# Editing a minibinder against a bacterial OmpA-like domain-containing protein

Target, a bacterial OmpA-like domain-containing protein: MNQITKTLLLTALAAGLSSQAAARDVHHRWCAEEAPVAQPVVAAPQVERINLSADALFRFNQSDAADMLPEGKATLDRLAENLVSRQAHIDSIALTGHTDRLGSEQYNYNLGLRRAQTVKDYLQGKGVQAPISVASAGESQPVTTACTGTRATAALKACLQPDRRVTVDISGTAAQ

Starting binder: QDDDDEYDEEEQLRQMMDILARYKKASPGERPAIRKDIKKGYDTYPPKGRKAWRAEIRKSGLSDADIQELLKLL

All structures and changes in binding described here are computed, and none has been measured.

## The binder's N-terminal loop and helices

The first mutant combines E6W, E11N and T44W. In the starting binder, the backbone of loop residue E6 hydrogen-bonds to target K157, and E11 in helix 1 rests against target N61 and Y107. T44 in helix 2 lies on target L102 and G103, hydrogen-bonding to the backbone at G103 and A152.

Predicted binding is reduced, so the start remains the running best. Binder W6 contacts target F60, A152 and K157, and binder N11 hydrogen-bonds to target Y107. The new W44 keeps the packing but loses threonine's hydrogen bonds, so its bulk may suit this target loop poorly.

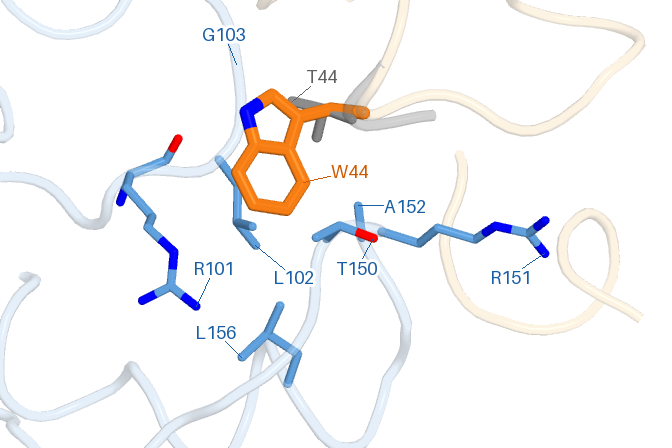
T44W beside target L102, G103 and A152, with the old side chain gray, the new one orange and target residues blue. Dashes in these pictures mark polar contacts in a single prediction; only those that persist from model to model count as bonds in the text.

Next come D18M and I19L in helix 1. Binder D18 only grazes target N110, as I19 does target S104.

The modelled interaction gets stronger, and this mutant becomes the running best. The binder shifts, placing M18 against target Q106, while L19 brushes target S104 and Q106. Replacing a charge with a flexible nonpolar chain plausibly makes this surface easier to cover, though either edit could contribute.

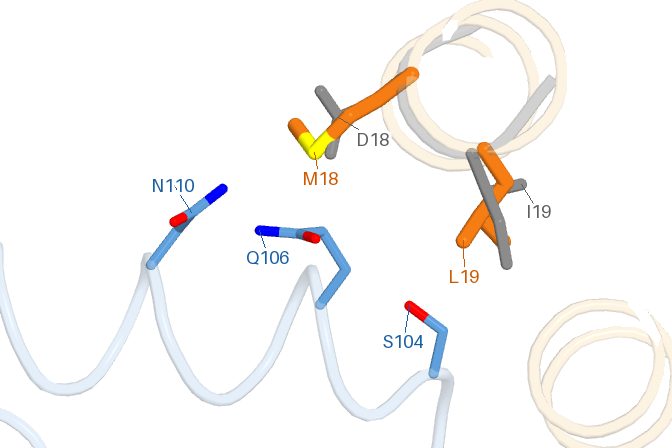
D18M and I19L near target S104, Q106 and N110, with the old binder laid onto the new pose.

T44L is paired with R50Q. Binder T44 sits on target L102 and G103, while R50 in helix 3 lies near the similarly charged target R151.

The result is a large predicted loss. The binder can no longer be placed reliably, so there are no new contacts to read. Any relief of charge repulsion is apparently outweighed, perhaps because leucine is larger than threonine and lacks its hydroxyl.

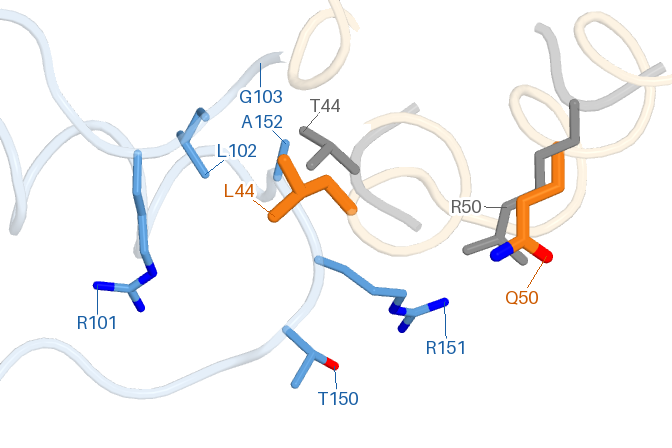
T44L and R50Q with target L102, G103, R151 and A152.

The following mutant carries E6D, M18E and D43E. Binder E6 now has no consistent partner, M18 leans on target Q106, and D43 in helix 2 skims target T150 and R151.

Together the edits are predicted to weaken binding. In a shifted pose, binder E18 hydrogen-bonds to target N110, while D6 and E43 make only marginal contact. Returning a carboxylate to position 18 is a likely cost, since it must shed water to lie against the target.

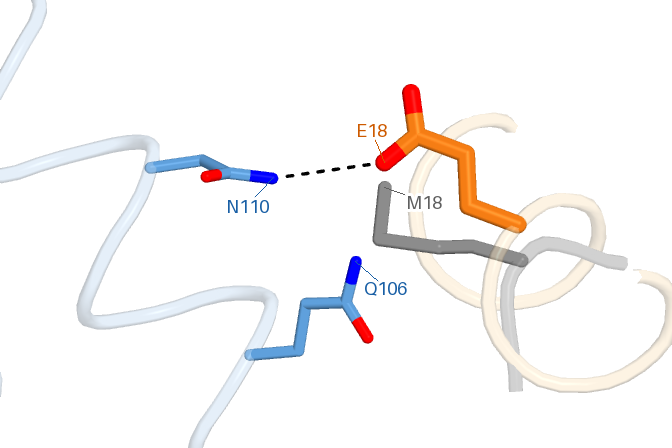
M18E beside target Q106 and N110.

Y7Q and R22N alter the loop and helix 1. Binder Y7 lies against target Y107, and binder R22 both touches and hydrogen-bonds to target Q106.

Predicted binding is improved, and both edits enter the running best. Binder Q7 just reaches target R59, F60 and Q62, and N22 hardly meets target Q106. Elsewhere, binder D37 gains a hydrogen bond to target S104, so the benefit may be indirect, through better seating of helix 2.

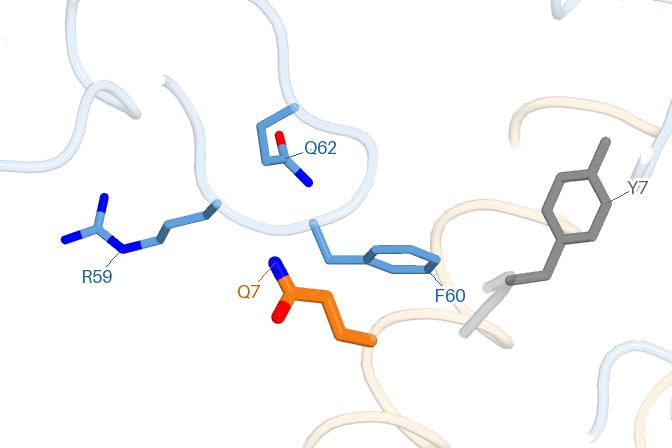
Y7Q near target R59, F60 and Q62, with the old binder laid onto the new pose.

## Around the target stretch from R101 to Y107

Q15V and D37S shorten a side chain on each of helices 1 and 2. Binder Q15 hydrogen-bonds to the backbone of target S104 and touches Y107. Binder D37 nestles against target S104 and E105, hydrogen-bonding to S104 and the backbone of E105 and Q106.

The pair is predicted to destabilize the complex severely, and no dependable pose emerges. Aspartate suits the exposed amide groups where this target helix begins, and serine may be a poor substitute. Valine, meanwhile, cannot form glutamine's side-chain hydrogen bond.

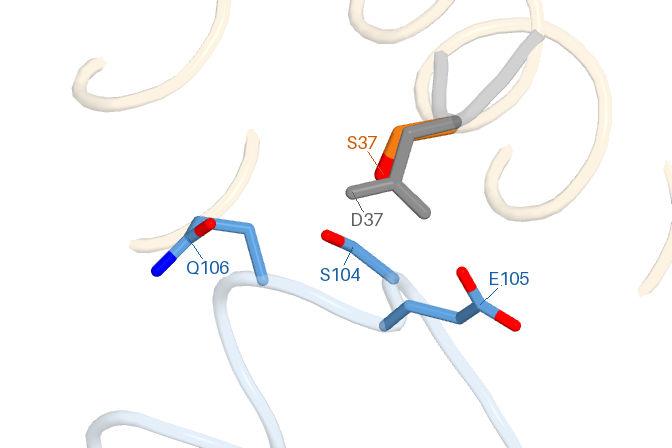
D37S by target S104, E105 and Q106, with the mutant laid onto the earlier pose.

E11N now appears with K40T. Binder E11 contacts target N61 and Y107, hydrogen-bonding to the latter. Binder K40, in helix 2, hydrogen-bonds to the backbone of target R101 and G103 and forms a salt bridge with target E139.

The modelled interaction gets much weaker, leaving the binder's position uncertain. Threonine has neither lysine's reach nor its charge, which could explain the result, although E11N may share responsibility.

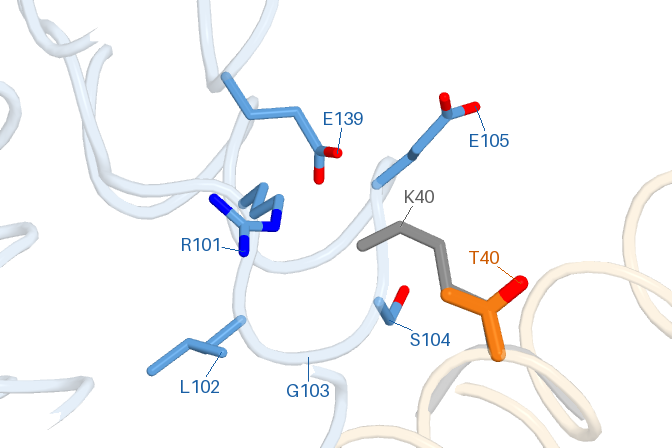
K40T with target R101, G103 and E139, overlaid on the earlier pose.

Q15Y and M18W put aromatic rings on helix 1. Binder Q15 engages the target's S104 backbone and Y107, while binder M18 covers target Q106 and Y107.

Predicted binding is sharply reduced. No trustworthy arrangement of the complex is found, so crowding by one or both rings is only a guess.

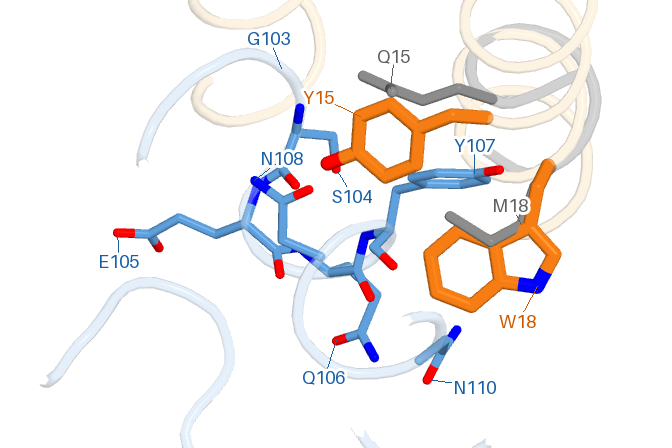
Q15Y and M18W near target S104, Q106 and Y107, overlaid on the earlier pose.

Another mutant joins Q7Y, which restores the loop tyrosine, with M16S and M17R in helix 1. Binder Q7 lightly brushes target R59, F60 and Q62, and neither methionine has a lasting target contact.

This brings a large predicted gain, and the mutant becomes the running best. None of the new side chains touches the target consistently. Binder D8 trades a salt bridge with target K157 for a hydrogen bond to target N61, and binder E11 loses its hydrogen bond to target Y107. These contacts do not explain the gain.

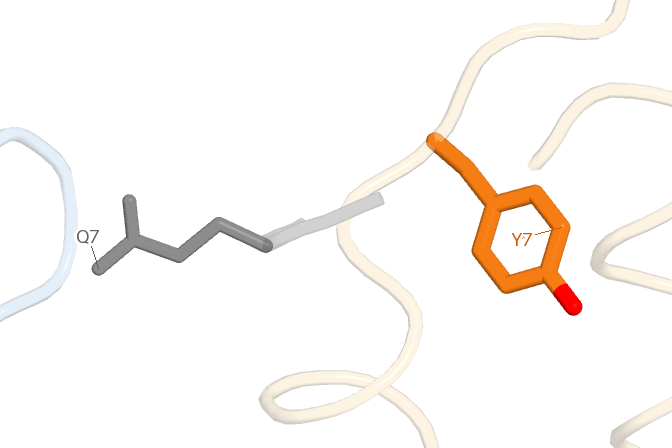
Q7Y, with the old binder laid onto the new pose and no target residue close enough to draw.

## The start of the target helix and its neighboring loops

D37E and T44S are conservative edits in helix 2. Binder D37 meets target S104, E105 and Q106, while T44 rests on target L102 and G103 and shares a backbone hydrogen bond with target A152.

A large predicted loss follows. Binder E37 keeps aspartate's partners, S44 exchanges packing on target G103 for a hydrogen bond to its backbone, and binder N22 gains one to target Q106. The contacts offer little explanation, though side-chain length and shape may matter.

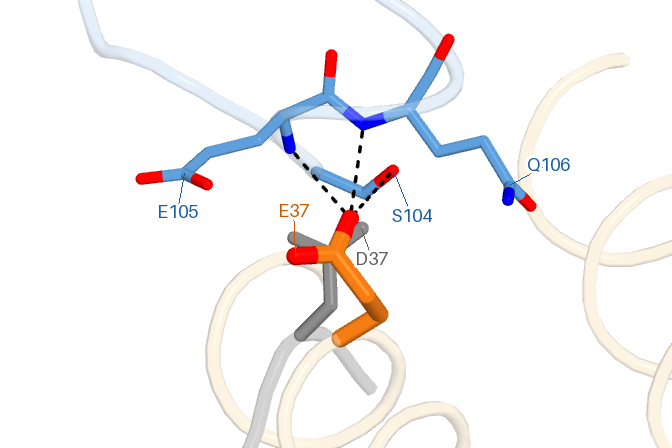
D37E beside target S104, E105 and Q106.

D37E is also combined with R14D in helix 1. Binder R14 lies along target Y107 and hydrogen-bonds to it, and binder D37 caps the target helix.

These edits are predicted to weaken binding greatly. Binder D14 retains target Y107 and adds a salt bridge to target R114, and binder E37 still caps the helix. However, binder D8 loses its bond to target N61, and binder Q15 comes off target G103. With both E37 mutants faring badly, the longer side chain is a plausible cause, but it is never tested alone.

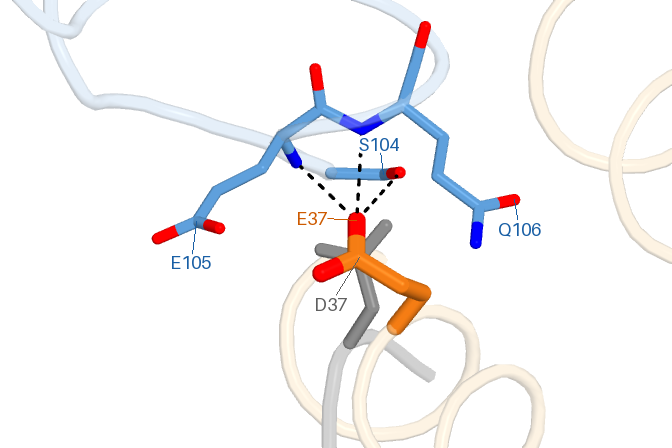
D37E in this mutant, with target S104, E105 and Q106.

L19T and D37L change polarity in opposite directions. Binder L19 touches target S104, which binder D37 engages along with the target's E105 and Q106 backbone.

Predicted binding falls steeply, and the binder finds no convincing placement. Leucine at 37 cannot accept hydrogen bonds through its side chain and would probably leave the target's amides unsatisfied. Threonine at 19 may also give up useful packing.

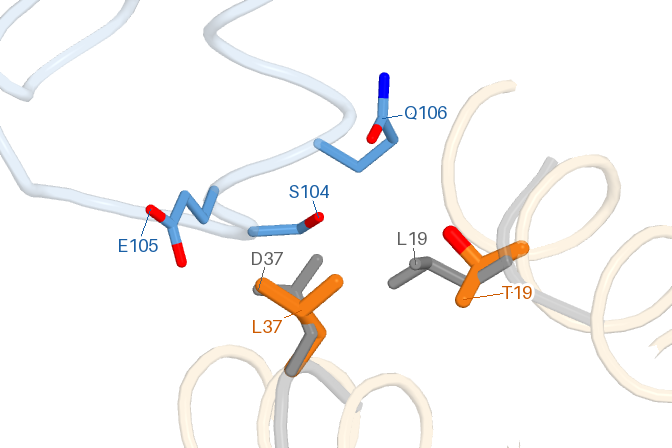
D37L and L19T near target S104, E105 and Q106, overlaid on the earlier pose.

D37S and K40S replace charged residues on helix 2. Binder D37 holds the start of the target helix, and binder K40 reaches target R101, G103 and E139.

The complex is predicted to be far less stable, with no well-defined pose. Serine can hydrogen-bond, but it is probably too short, and lacks the charge, to reproduce this network.

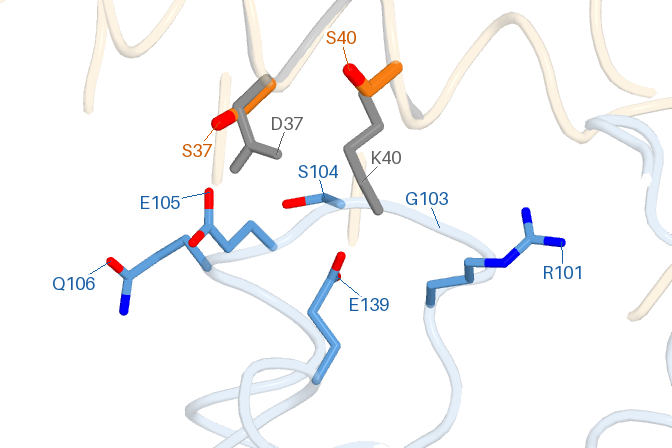
D37S and K40S with target R101, G103, S104 and E139, overlaid on the earlier pose.

L19N accompanies T44L in the next mutant. Binder L19 abuts target S104, and binder T44 meets target L102, G103 and A152.

The modelled interaction becomes far weaker. Binder N19 hydrogen-bonds to target S104, and L44 keeps threonine's contacts while adding packing against target A152. Binder E6 gains a salt bridge to target K157, but binder D8 and R14 lose their bonds to target N61 and Y107, respectively. The edits may disturb the fit well beyond their own sites.

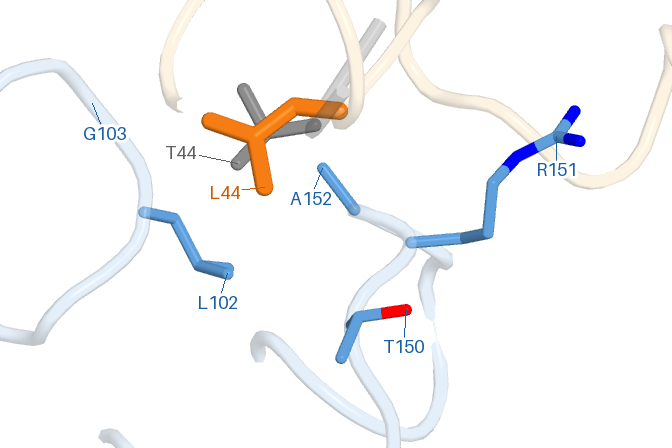
T44L against target L102, G103 and A152.

## The target helix face at Q106, Y107 and N110

D4Y and M18H affect the loop and helix 1. Binder D4 scarcely reaches target R151, while binder M18 spans target Q106 and Y107.

The predicted loss is large. Binder Y4 settles against target K157, and H18 keeps target Y107 but not Q106, which binder L19 and N22 now contact. Binder Q15 loses packing against target G103 and S104. Histidine may be too polar to replace methionine, though the loop edit could also matter.

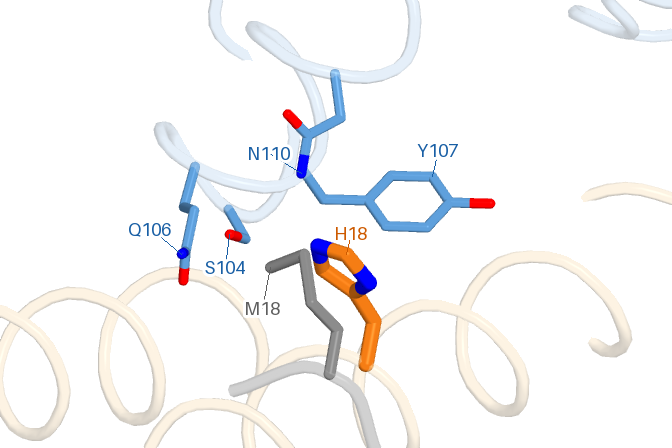
M18H near target Q106, Y107 and N110.

M18F comes with P47A. Binder M18 lies across target Q106 and Y107, and P47 in helix 3 makes glancing contact with target R151.

Predicted binding is essentially unchanged, and the running best stays as it is. Binder F18 covers target Q106, Y107 and N110, while A47 has no persistent contact. Phenylalanine appears to be an acceptable nonpolar substitute, unless the two edits offset each other.

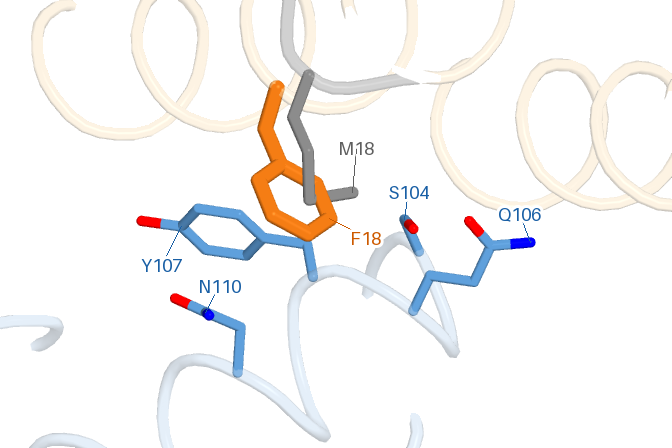
M18F near target Q106, Y107 and N110.

R14A and L19Y both fall in helix 1. Binder R14 contacts and hydrogen-bonds to target Y107, and binder L19 sits against target S104.

The pair is predicted to destabilize the complex markedly. Binder A14 hardly reaches target Y107, while Y19 hydrogen-bonds to the target's Q106 and Y107 backbone. Binder Q15 and D37 both rearrange their bonds to target S104. Either the missing arginine or the ring's intrusion into this network could be responsible.

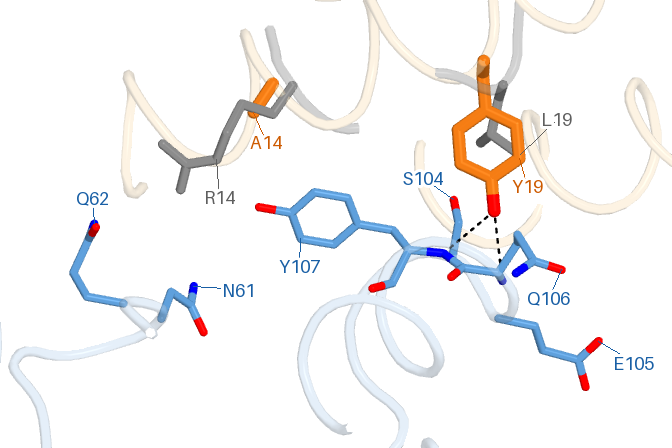
L19Y and R14A with target S104, Q106 and Y107.

M18E is tried with D43F. Binder M18 rests on target Q106 and Y107, and binder D43 only skirts target T150 and R151.

Predicted binding is greatly reduced. Binder E18 hydrogen-bonds to target N110 and forms a salt bridge with target R114, but leaves Q106; binder F43 makes little contact. Binder D8 and R14 lose their hydrogen bonds to target N61 and Y107. As in the earlier E18 mutant, new polar contacts seem not to repay the loss of methionine.

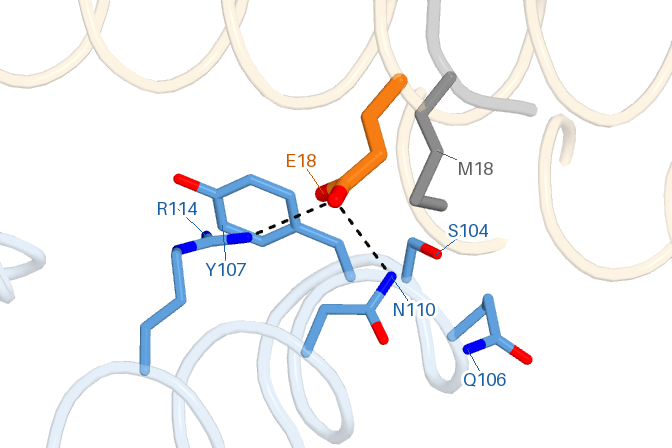
M18E with target Q106, Y107, N110 and R114.

## The whole interface

The best design overall is the mutant formed by Q7Y, M16S and M17R. It differs from the start by M16S, M17R, D18M, I19L and R22N, with position 7 back to tyrosine. Its interface is confidently modelled, and its predicted binding is much stronger than the start's.

Final binder: QDDDDEYDEEEQLRQSRMLLANYKKASPGERPAIRKDIKKGYDTYPPKGRKAWRAEIRKSGLSDADIQELLKLL

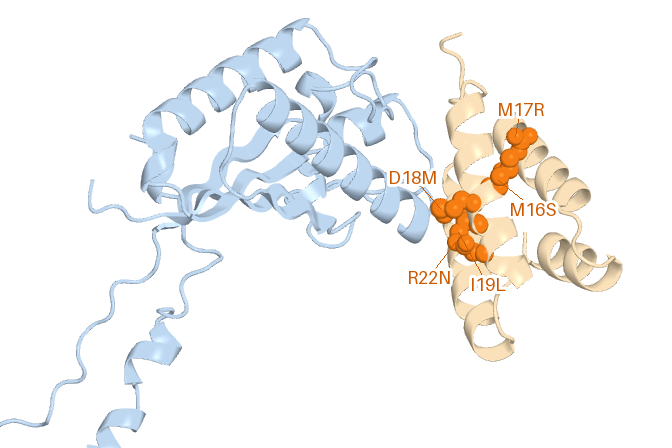
The final complex, with the target pale blue, the binder pale orange and side chains that differ from the start as orange spheres.

The predictions favor a binder that engages the backbone where the target's loop turns into a helix. On binder helix 2, that means aspartate at 37 to cap the target helix, lysine at 40 to reach target R101, G103 and E139, and a compact threonine at 44 against target L102 and G103.

On helix 1, they favor glutamine at 15 for the target's S104 backbone, methionine or phenylalanine at 18 over target Q106 and Y107, and leucine at 19. Binder E11 and R14 add contact with target Y107, and loop residue D8 bonds to target N61. Binder S16, R17 and N22 accompany predicted gains without a clear contact role.

The predictions disfavor replacing binder Q15, D37, K40 or T44, placing acids, histidine or tryptophan at 18, and putting polar or aromatic residues at 19. Because every mutant combines edits, these preferences are inferences. Added hydrogen bonds and salt bridges often accompany predicted losses here, so a new contact is best judged alongside what it displaces.